A proline sits in a loop on the surface of this bacterial integron gene cassette protein, its ring offering a small, rigid, greasy foothold. Beside it runs a helix that presents valines and alanines, with acidic residues around them. The binder set against this site was a helical miniprotein of 69 residues.

Target sequence: MHPPARYTLTEVEWDVMVAAMHTELIEIAKQRRIVTYSELALMLPVYIHPGSYTFTRLLSRVCGDAERAGEGLLCALVVSKATGIPGGGYFTGIAERGCVEDDPIDCWRADVERVFARWEGQ

Starting binder: SRRDRIRDLIRQLRRKVRNMNIVIRAIREAIDRDGDEERIRALLDILEQLFRQFVRILEELIDVIDDDD

The two are predicted to dock like this:
């Protein structure tokens, strides 16, 4: 049983959630796992609806910070349960990063392997 | 399986501990920076909620271990 989902965060809650999501995604990377948006939402201190704008902003912030820090594109590890691949926002980013594969899914798979390699053995 | 359920609950407990440690660090940082009482109280509220969640998961783990089937 889960508490009702929320759609907004206070400033303090946001800070905690950024740190918590970052920590959990690194743990997932170390385990060479993929998780759904819903699964990730349940791993955090405050239950924000995984389909909400707030959750999307949170994941984007964490993913961008991680990439800039050389930690890998952590959002590559988060997928839709229905499709098994990331949402459309991820694939918009692939075009900006210069995907050279005929199928963007191959670029996504390469991103996943780079994240796993980054955290291997740690 | 029952063993898989136990392992999952233990993972959830460990995750709660990680989240609580994040909040504890944030409290220390708030005290060291400026002692913002409003921020510290908000962080303590989050910590209390995490602790209550930890206890609920622990109680479920005990129930699974004590299950007679």
């Amino acid at each position: 049983m889960h508490p009702p989902a929320r759609y907004t965060l206070t400033e303090v809650e946001w800070d905690v959630m950024v740190a918590a999501m970052h920590t959990e995604l690194i743990e997932i990377a170390k385990q060479r796992r993929i998780v759904t948006y819903s699964e990730l939402a349940l791993m955090l201190p405050v239950y924000i609806h995984p389909g909400s704008y707030t959750f999307t902003r949170l994941l984007s912030r964490v993913c961008g910070d991680a990439e800039r820090a050389g930690e890998g594109l952590l959002c590559a590890l988060v997928v839709s349960k229905a499709t098994g691949i990331p949402g459309g926002g991820y694939f918009t980013g692939i075009a900006e990063r210069g995907c050279v594969e005929d199928d963007p899914i191959d670029c996504w798979r390469a991103d996943v392997e780079r994240v796993f390699a980054r955290w291997e053995g740690q | 399986s029952r063993r898989d359920r136990i392992r999952d609950l233990i993972r959830q407990l460990r995750r709660k501990v990680r989240n609580m440690n994040i909040v504890i660090r944030a409290i220390r940082e708030a005290i060291d920076r400026d002692g913002d009482e409003e921020r510290i109280r908000a962080l303590l509220d989050i910590l209390e909620q995490l602790f209550r969640q930890f206890v609920r998961i622990l109680e479920e783990l005990i129930d699974v271990i004590d299950d007679d089937d």

Every structure and every change in binding described here was computed, and none was checked by experiment.

The binder's first helix faced the middle of the target's helix and reached the loop around M43 and that proline, P45. Its second helix stretched from the target's V12 and D15 across to P45. Each step made one or two swaps in the working design, the best binder up to that point.

The first step was N19→W + I46→M. The binder's N19 had hydrogen-bonded to the backbone of target M43 and rested on P45, while I46 had touched target E13. The model expected binding to fall sharply. The tryptophan spread over target M43, L44 and P45 and hydrogen-bonded to E24, and the methionine added target V16. However, the binder's R18, I22 and L50 all gave up contacts. The bulky ring may have propped the surfaces apart, though neither swap was tested alone.

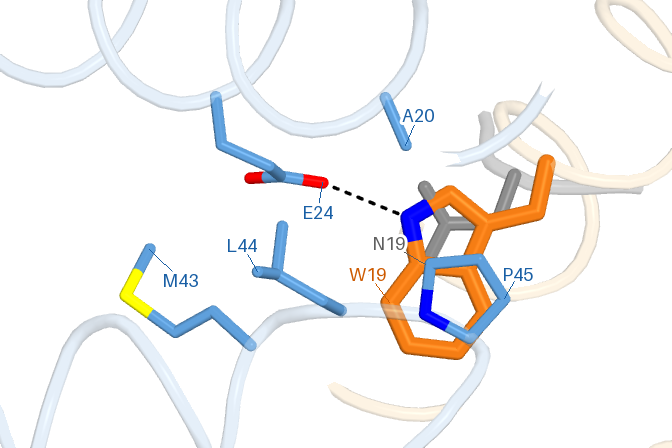
N19→W near target E24, M43, L44 and P45, with the old side chain in gray, the new one in orange and target residues in blue. Dashes in these pictures mark polar contacts in a single prediction; a bond that most other predictions lack is treated as absent in the text.

Next, N19→G removed the side chain that bonded to target M43 and touched P45. This preserved predicted binding, and the starting binder stayed in place. Glycine made no steady contact, and the binder's I22 let go of target T23, so the asparagine had apparently contributed little.

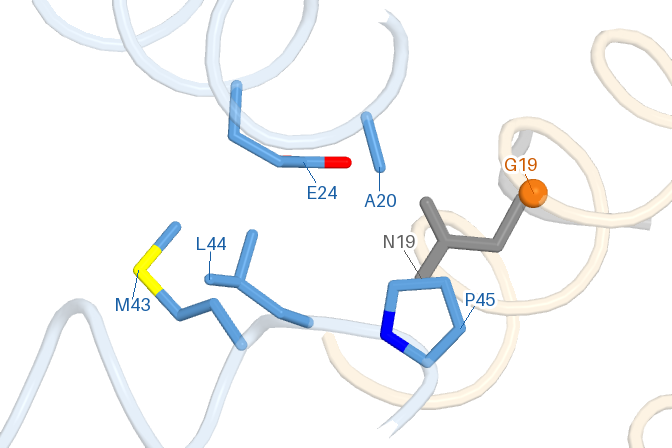
N19→G beside target E24, M43 and P45.

N19→Q lengthened the same amide by one carbon. It seemed to leave predicted affinity higher, and this became the working design. Glutamine kept the contacts with target M43 and P45. Meanwhile, the binder's R15 gained a salt bridge to target E24, and I46 reached target V16. The extra length perhaps let the amide hold the loop while both helices settled more comfortably.

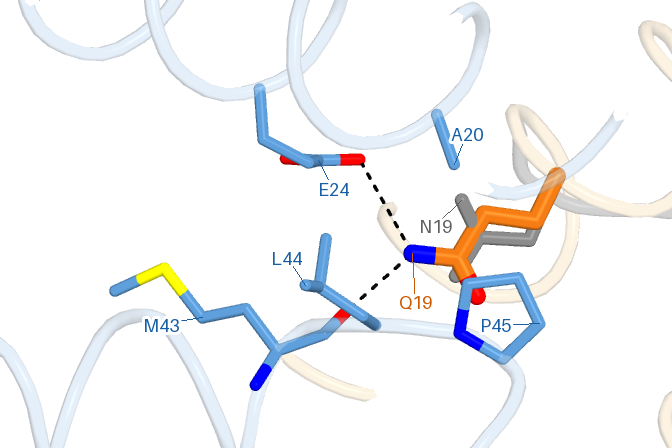
N19→Q beside target E24, M43 and P45.

Q49→M + L50→I followed on the second helix, where Q49 had no steady partner and L50 lay against target P45. The model expected binding to rise, and both swaps were carried forward. Isoleucine stayed on the proline, and methionine covered target P45 and V46. A flexible nonpolar chain suits that greasy stretch of loop, although the gain belongs to the pair.

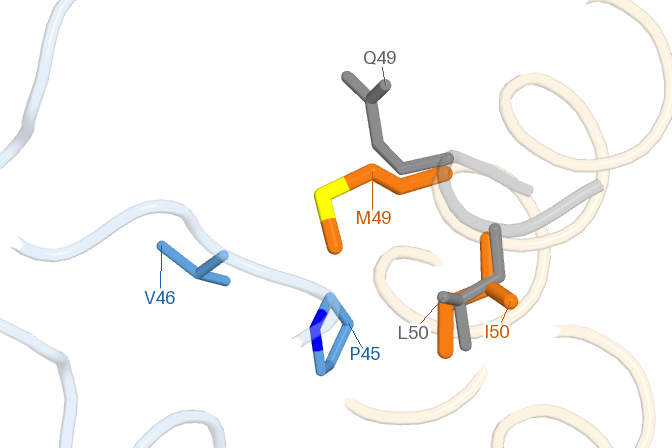
Q49→M + L50→I against target P45 and V46.

R18→K changed an arginine that formed a salt bridge with target E24 and leaned on T23 and E27. Built into the working design, it preserved predicted binding and was not adopted. Lysine kept only the salt bridge, suggesting that charge mattered more here than the packing.

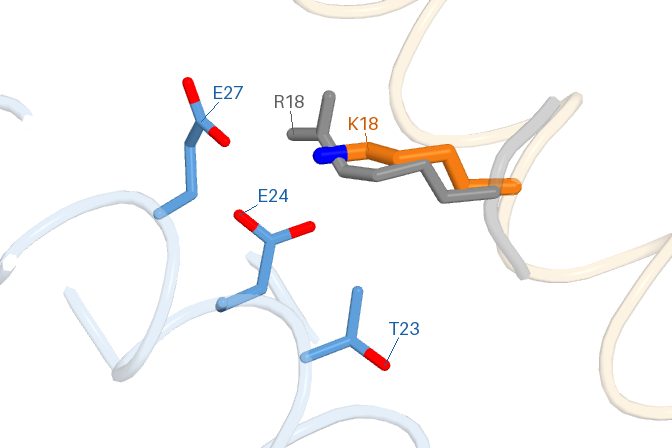
R18→K facing target T23, E24 and E27.

R15→W replaced the other arginine paired with target E24, one that also lay against E24 and M43. Predicted affinity seemed to stay where it was, and R15 remained. Tryptophan lost the salt bridge but kept the packing, so its broad ring may have made up for the missing charge.

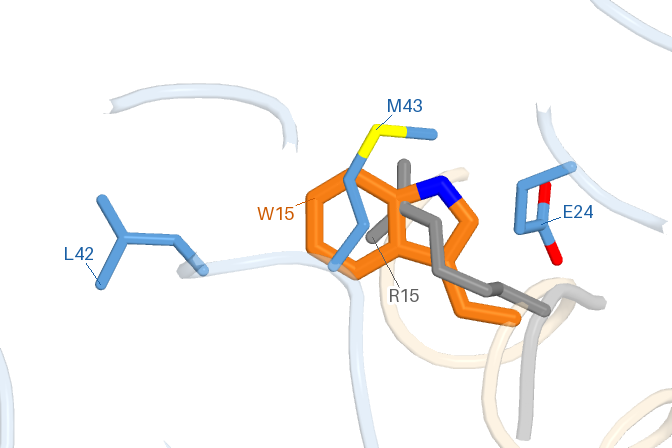
R15→W near target E24, L42 and M43.

A42→D put an acid where the binder's alanine touched target V12. The model expected binding to hold, and the alanine stayed. Aspartate still touched the valine, possibly with its charge turned toward water.

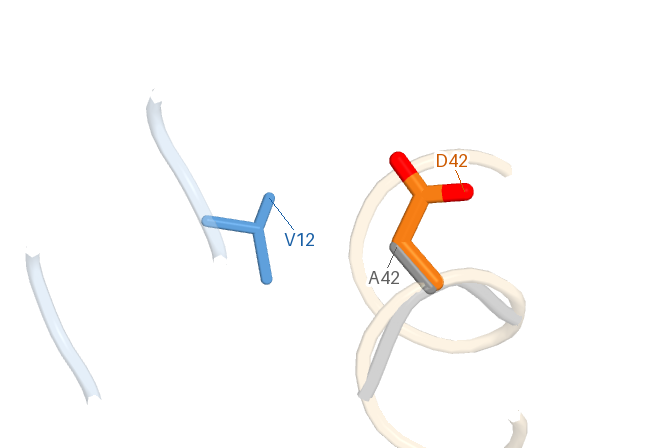
A42→D beside target V12.

A42→E + L43→R altered neighboring binder residues that both rested on target V12. Together they loosened predicted binding and were dropped. Both new side chains still reached the valine, but the binder's R39 lost its salt bridge to target D15. Crowding charges around a nonpolar spot may have been costly, and either could have disturbed R39.

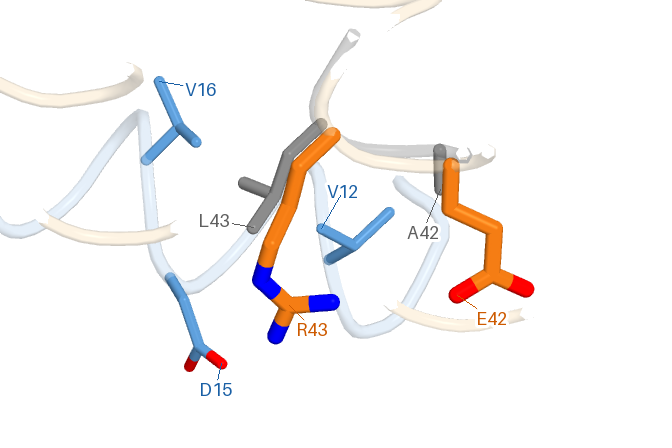
A42→E + L43→R near target V12, D15 and V16.

In K16→F + L43→V, the binder's K16 had only grazed target M43, L44 and P45, while L43 sat on target V12. The pair seemed to leave predicted affinity far lower and was discarded. Phenylalanine found no steady partner, and the shorter valine hardly reached V12, though the binder's R39 now touched it. Across the site, the binder's M49 slipped off target V46, and Q53 lost a hydrogen bond it had been making to the backbone of target P45. The grip on both ends had apparently suffered.

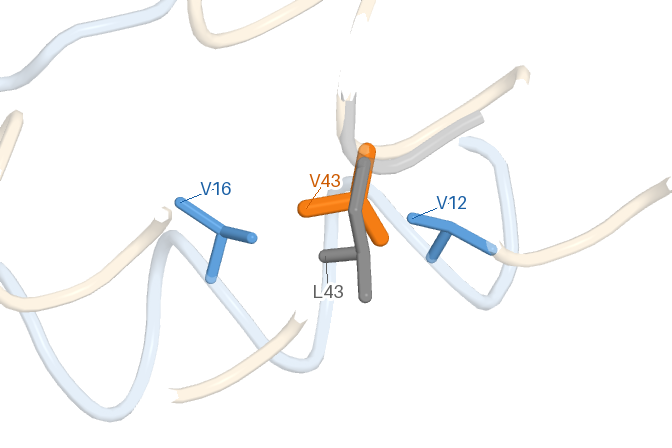
L43→V near target V12 and V16.

R15→N + K16→L changed the arginine on target E24 and M43 along with the lysine skimming the loop. The model expected a steep fall in binding, so neither was kept. Asparagine only brushed E24, and leucine made no lasting contact. The binder's M49 also left the loop, and I46 left target V12, suggesting that trouble on one helix could unseat the other.

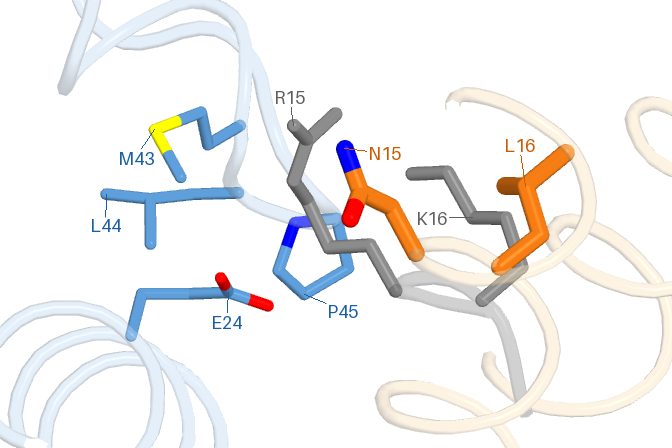
R15→N + K16→L near target E24, M43, L44 and P45.

R18→I + I50→L took away the arginine on target T23, E24 and E27 and returned leucine to the spot on P45. This loosened predicted binding, and the working design stood. Leucine still met the proline, while the new isoleucine scarcely touched T23. The lost salt bridge was a plausible cause, given that lysine had sufficed, but the leucine may have contributed.

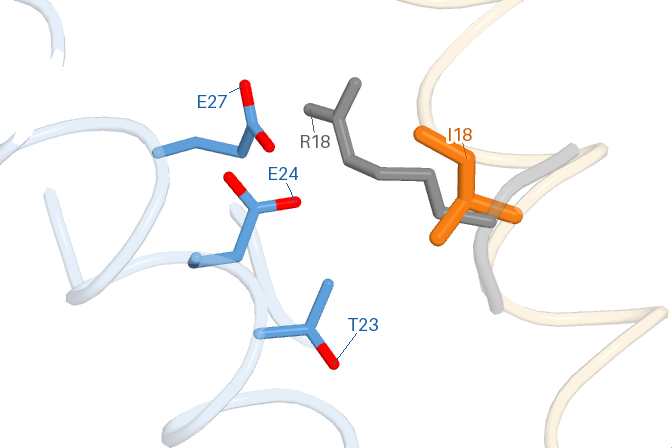
R18→I facing target T23, E24 and E27.

R15→N + I22→N replaced the arginine on target E24 and M43 and an isoleucine lying over target A19 and A20. Predicted affinity came out far lower, and the pair was set aside. The binder shifted position. Its N15 moved onto target L42 and M43, N22 touched A20 and hydrogen-bonded to E24, and Q19 found new bonds to the loop backbone. But the binder's V23 and I46 lost target V16 and V12, respectively. The new polar contacts seemed a poor trade for nonpolar cover.

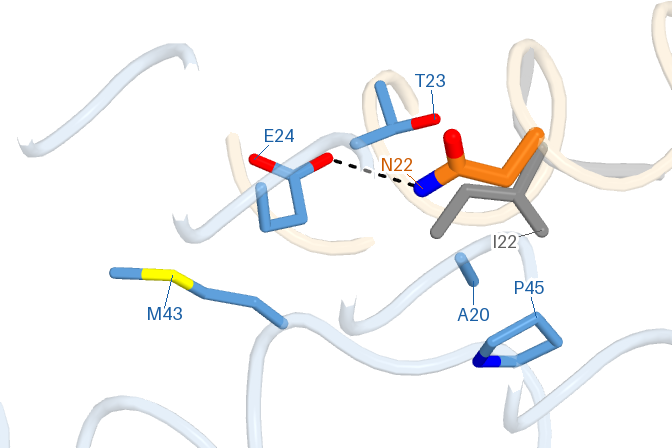
I22→N near target A20, T23 and E24, with the old binder laid onto the new pose.

M49→L exchanged the methionine on target P45 and V46 for a branched side chain. The model expected binding to hold, and methionine was retained. Leucine only skimmed those residues, so close packing there did not appear essential.

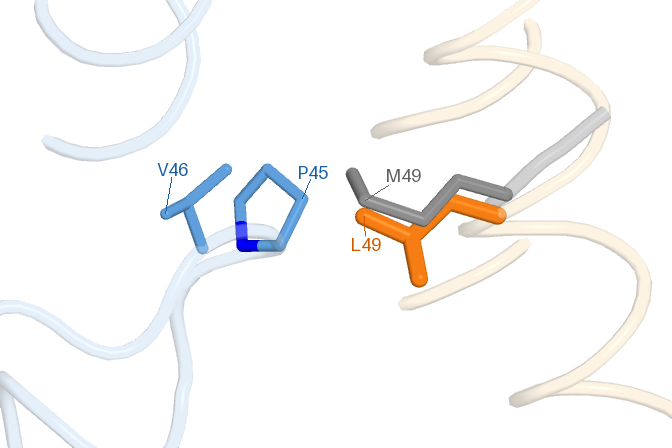
M49→L beside target P45 and V46.

R18→N + Q19→W changed the arginine on target T23, E24 and E27 and the glutamine on M43 and P45. In the model, the swaps greatly loosened binding, and both were dropped. Asparagine made no steady contact. Tryptophan covered the loop and hydrogen-bonded to target E24 and the M43 backbone, yet the binder's M49 lost target V46. The missing charge, the added bulk or both could have been responsible.

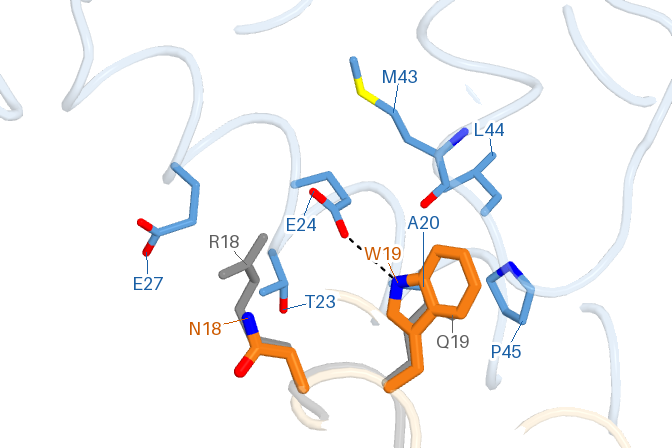
R18→N + Q19→W near target T23, E24, E27, M43 and P45.

K16→A + A42→V trimmed the lysine near the target's loop and enlarged the alanine on target V12. This seemed to leave predicted affinity lower and was not kept. The new alanine had no steady partner, and the valine stayed on V12. The binder's Q19 gained a hydrogen bond to target E24, but I46 lost target V12 and M49 lost target V46, hinting that the second helix sat less well.

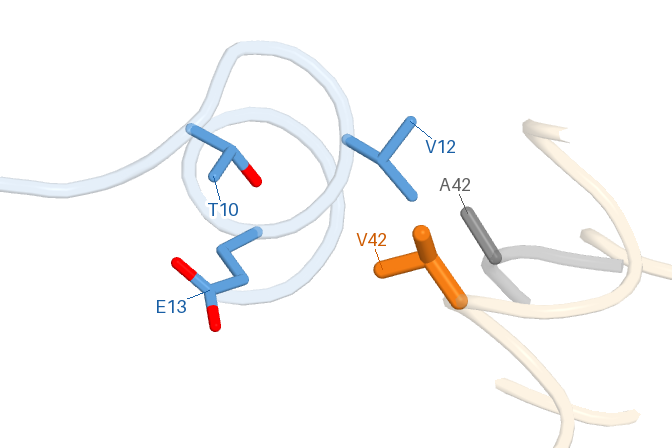
A42→V near target T10, V12 and E13.

R15→K kept the positive charge of the residue that paired with target E24 and lay on M43. The model expected binding to fall, so arginine stayed. Lysine packed on the same residues without forming the salt bridge, and the binder's R18 lost target E27. Since tryptophan had been tolerated, a broad, flat side chain may have mattered more here than charge alone.

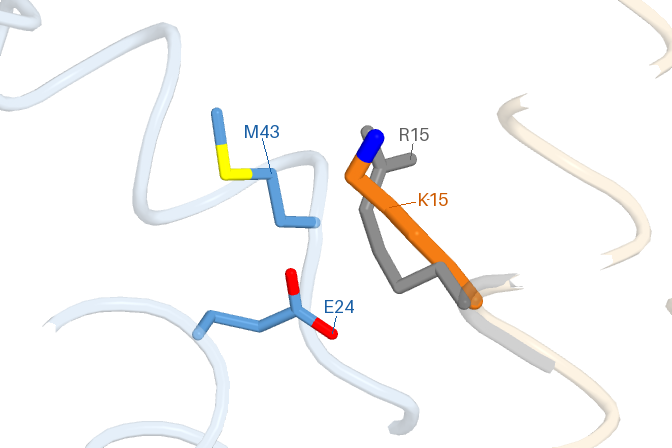
R15→K beside target E24 and M43.

K16→D + L43→W reversed the charge near the target's loop and enlarged the leucine on target V12. The pair loosened predicted binding severely and was discarded. Tryptophan still touched V12, while aspartate had no steady contact. The binder's R15 lost its salt bridge to target E24, M49 left target V46, and Q53 lost its bond to P45. Repulsion from the acidic target or crowding by the ring could explain this.

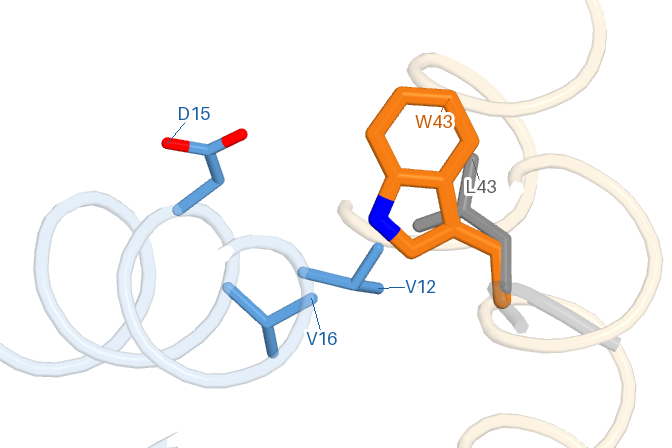
L43→W near target V12, D15 and V16.

The best design overall therefore carried N19→Q + Q49→M + L50→I. It was predicted to bind far better than the starting binder, with a confidently modelled interface.

Final binder: SRRDRIRDLIRQLRRKVRQMNIVIRAIREAIDRDGDEERIRALLDILEMIFRQFVRILEELIDVIDDDD

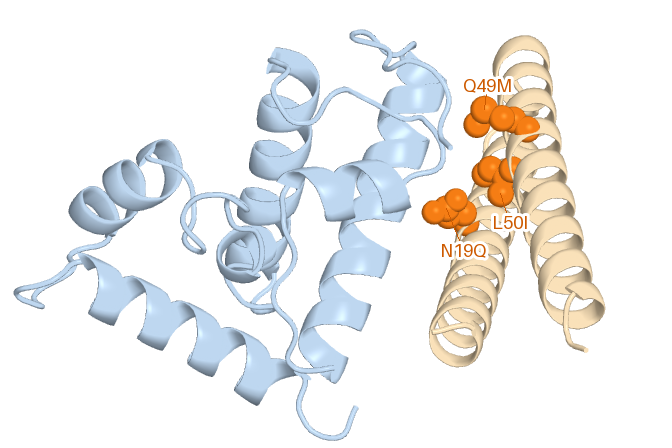
The final complex, with the target in pale blue, the binder in pale orange and side chains that differ from the start as orange spheres.

For this target, the predictions favor a binder that holds both the loop and the helix beside it. At the loop, that means glutamine at binder position 19 to reach the M43 backbone, nonpolar side chains at 49 and 50 around P45, and Q53 bonding to the proline's backbone. Near target E24, they favor arginine or lysine at binder position 18 and a broad side chain, arginine or tryptophan, at 15.

Along the target's helix, the favored design lays binder I22, V23, L43 and I46 over the alanines and valines, with R39 paired to target D15. Binder position 42 can accept aspartate as well as alanine.

The clearest single swap to avoid is lysine at binder position 15. Tryptophan at 19, asparagine at 15 or 22, an uncharged residue at 18, and any replacement of K16 or L43 also call for caution. Each appeared only in paired swaps, but every such pair was predicted to weaken binding.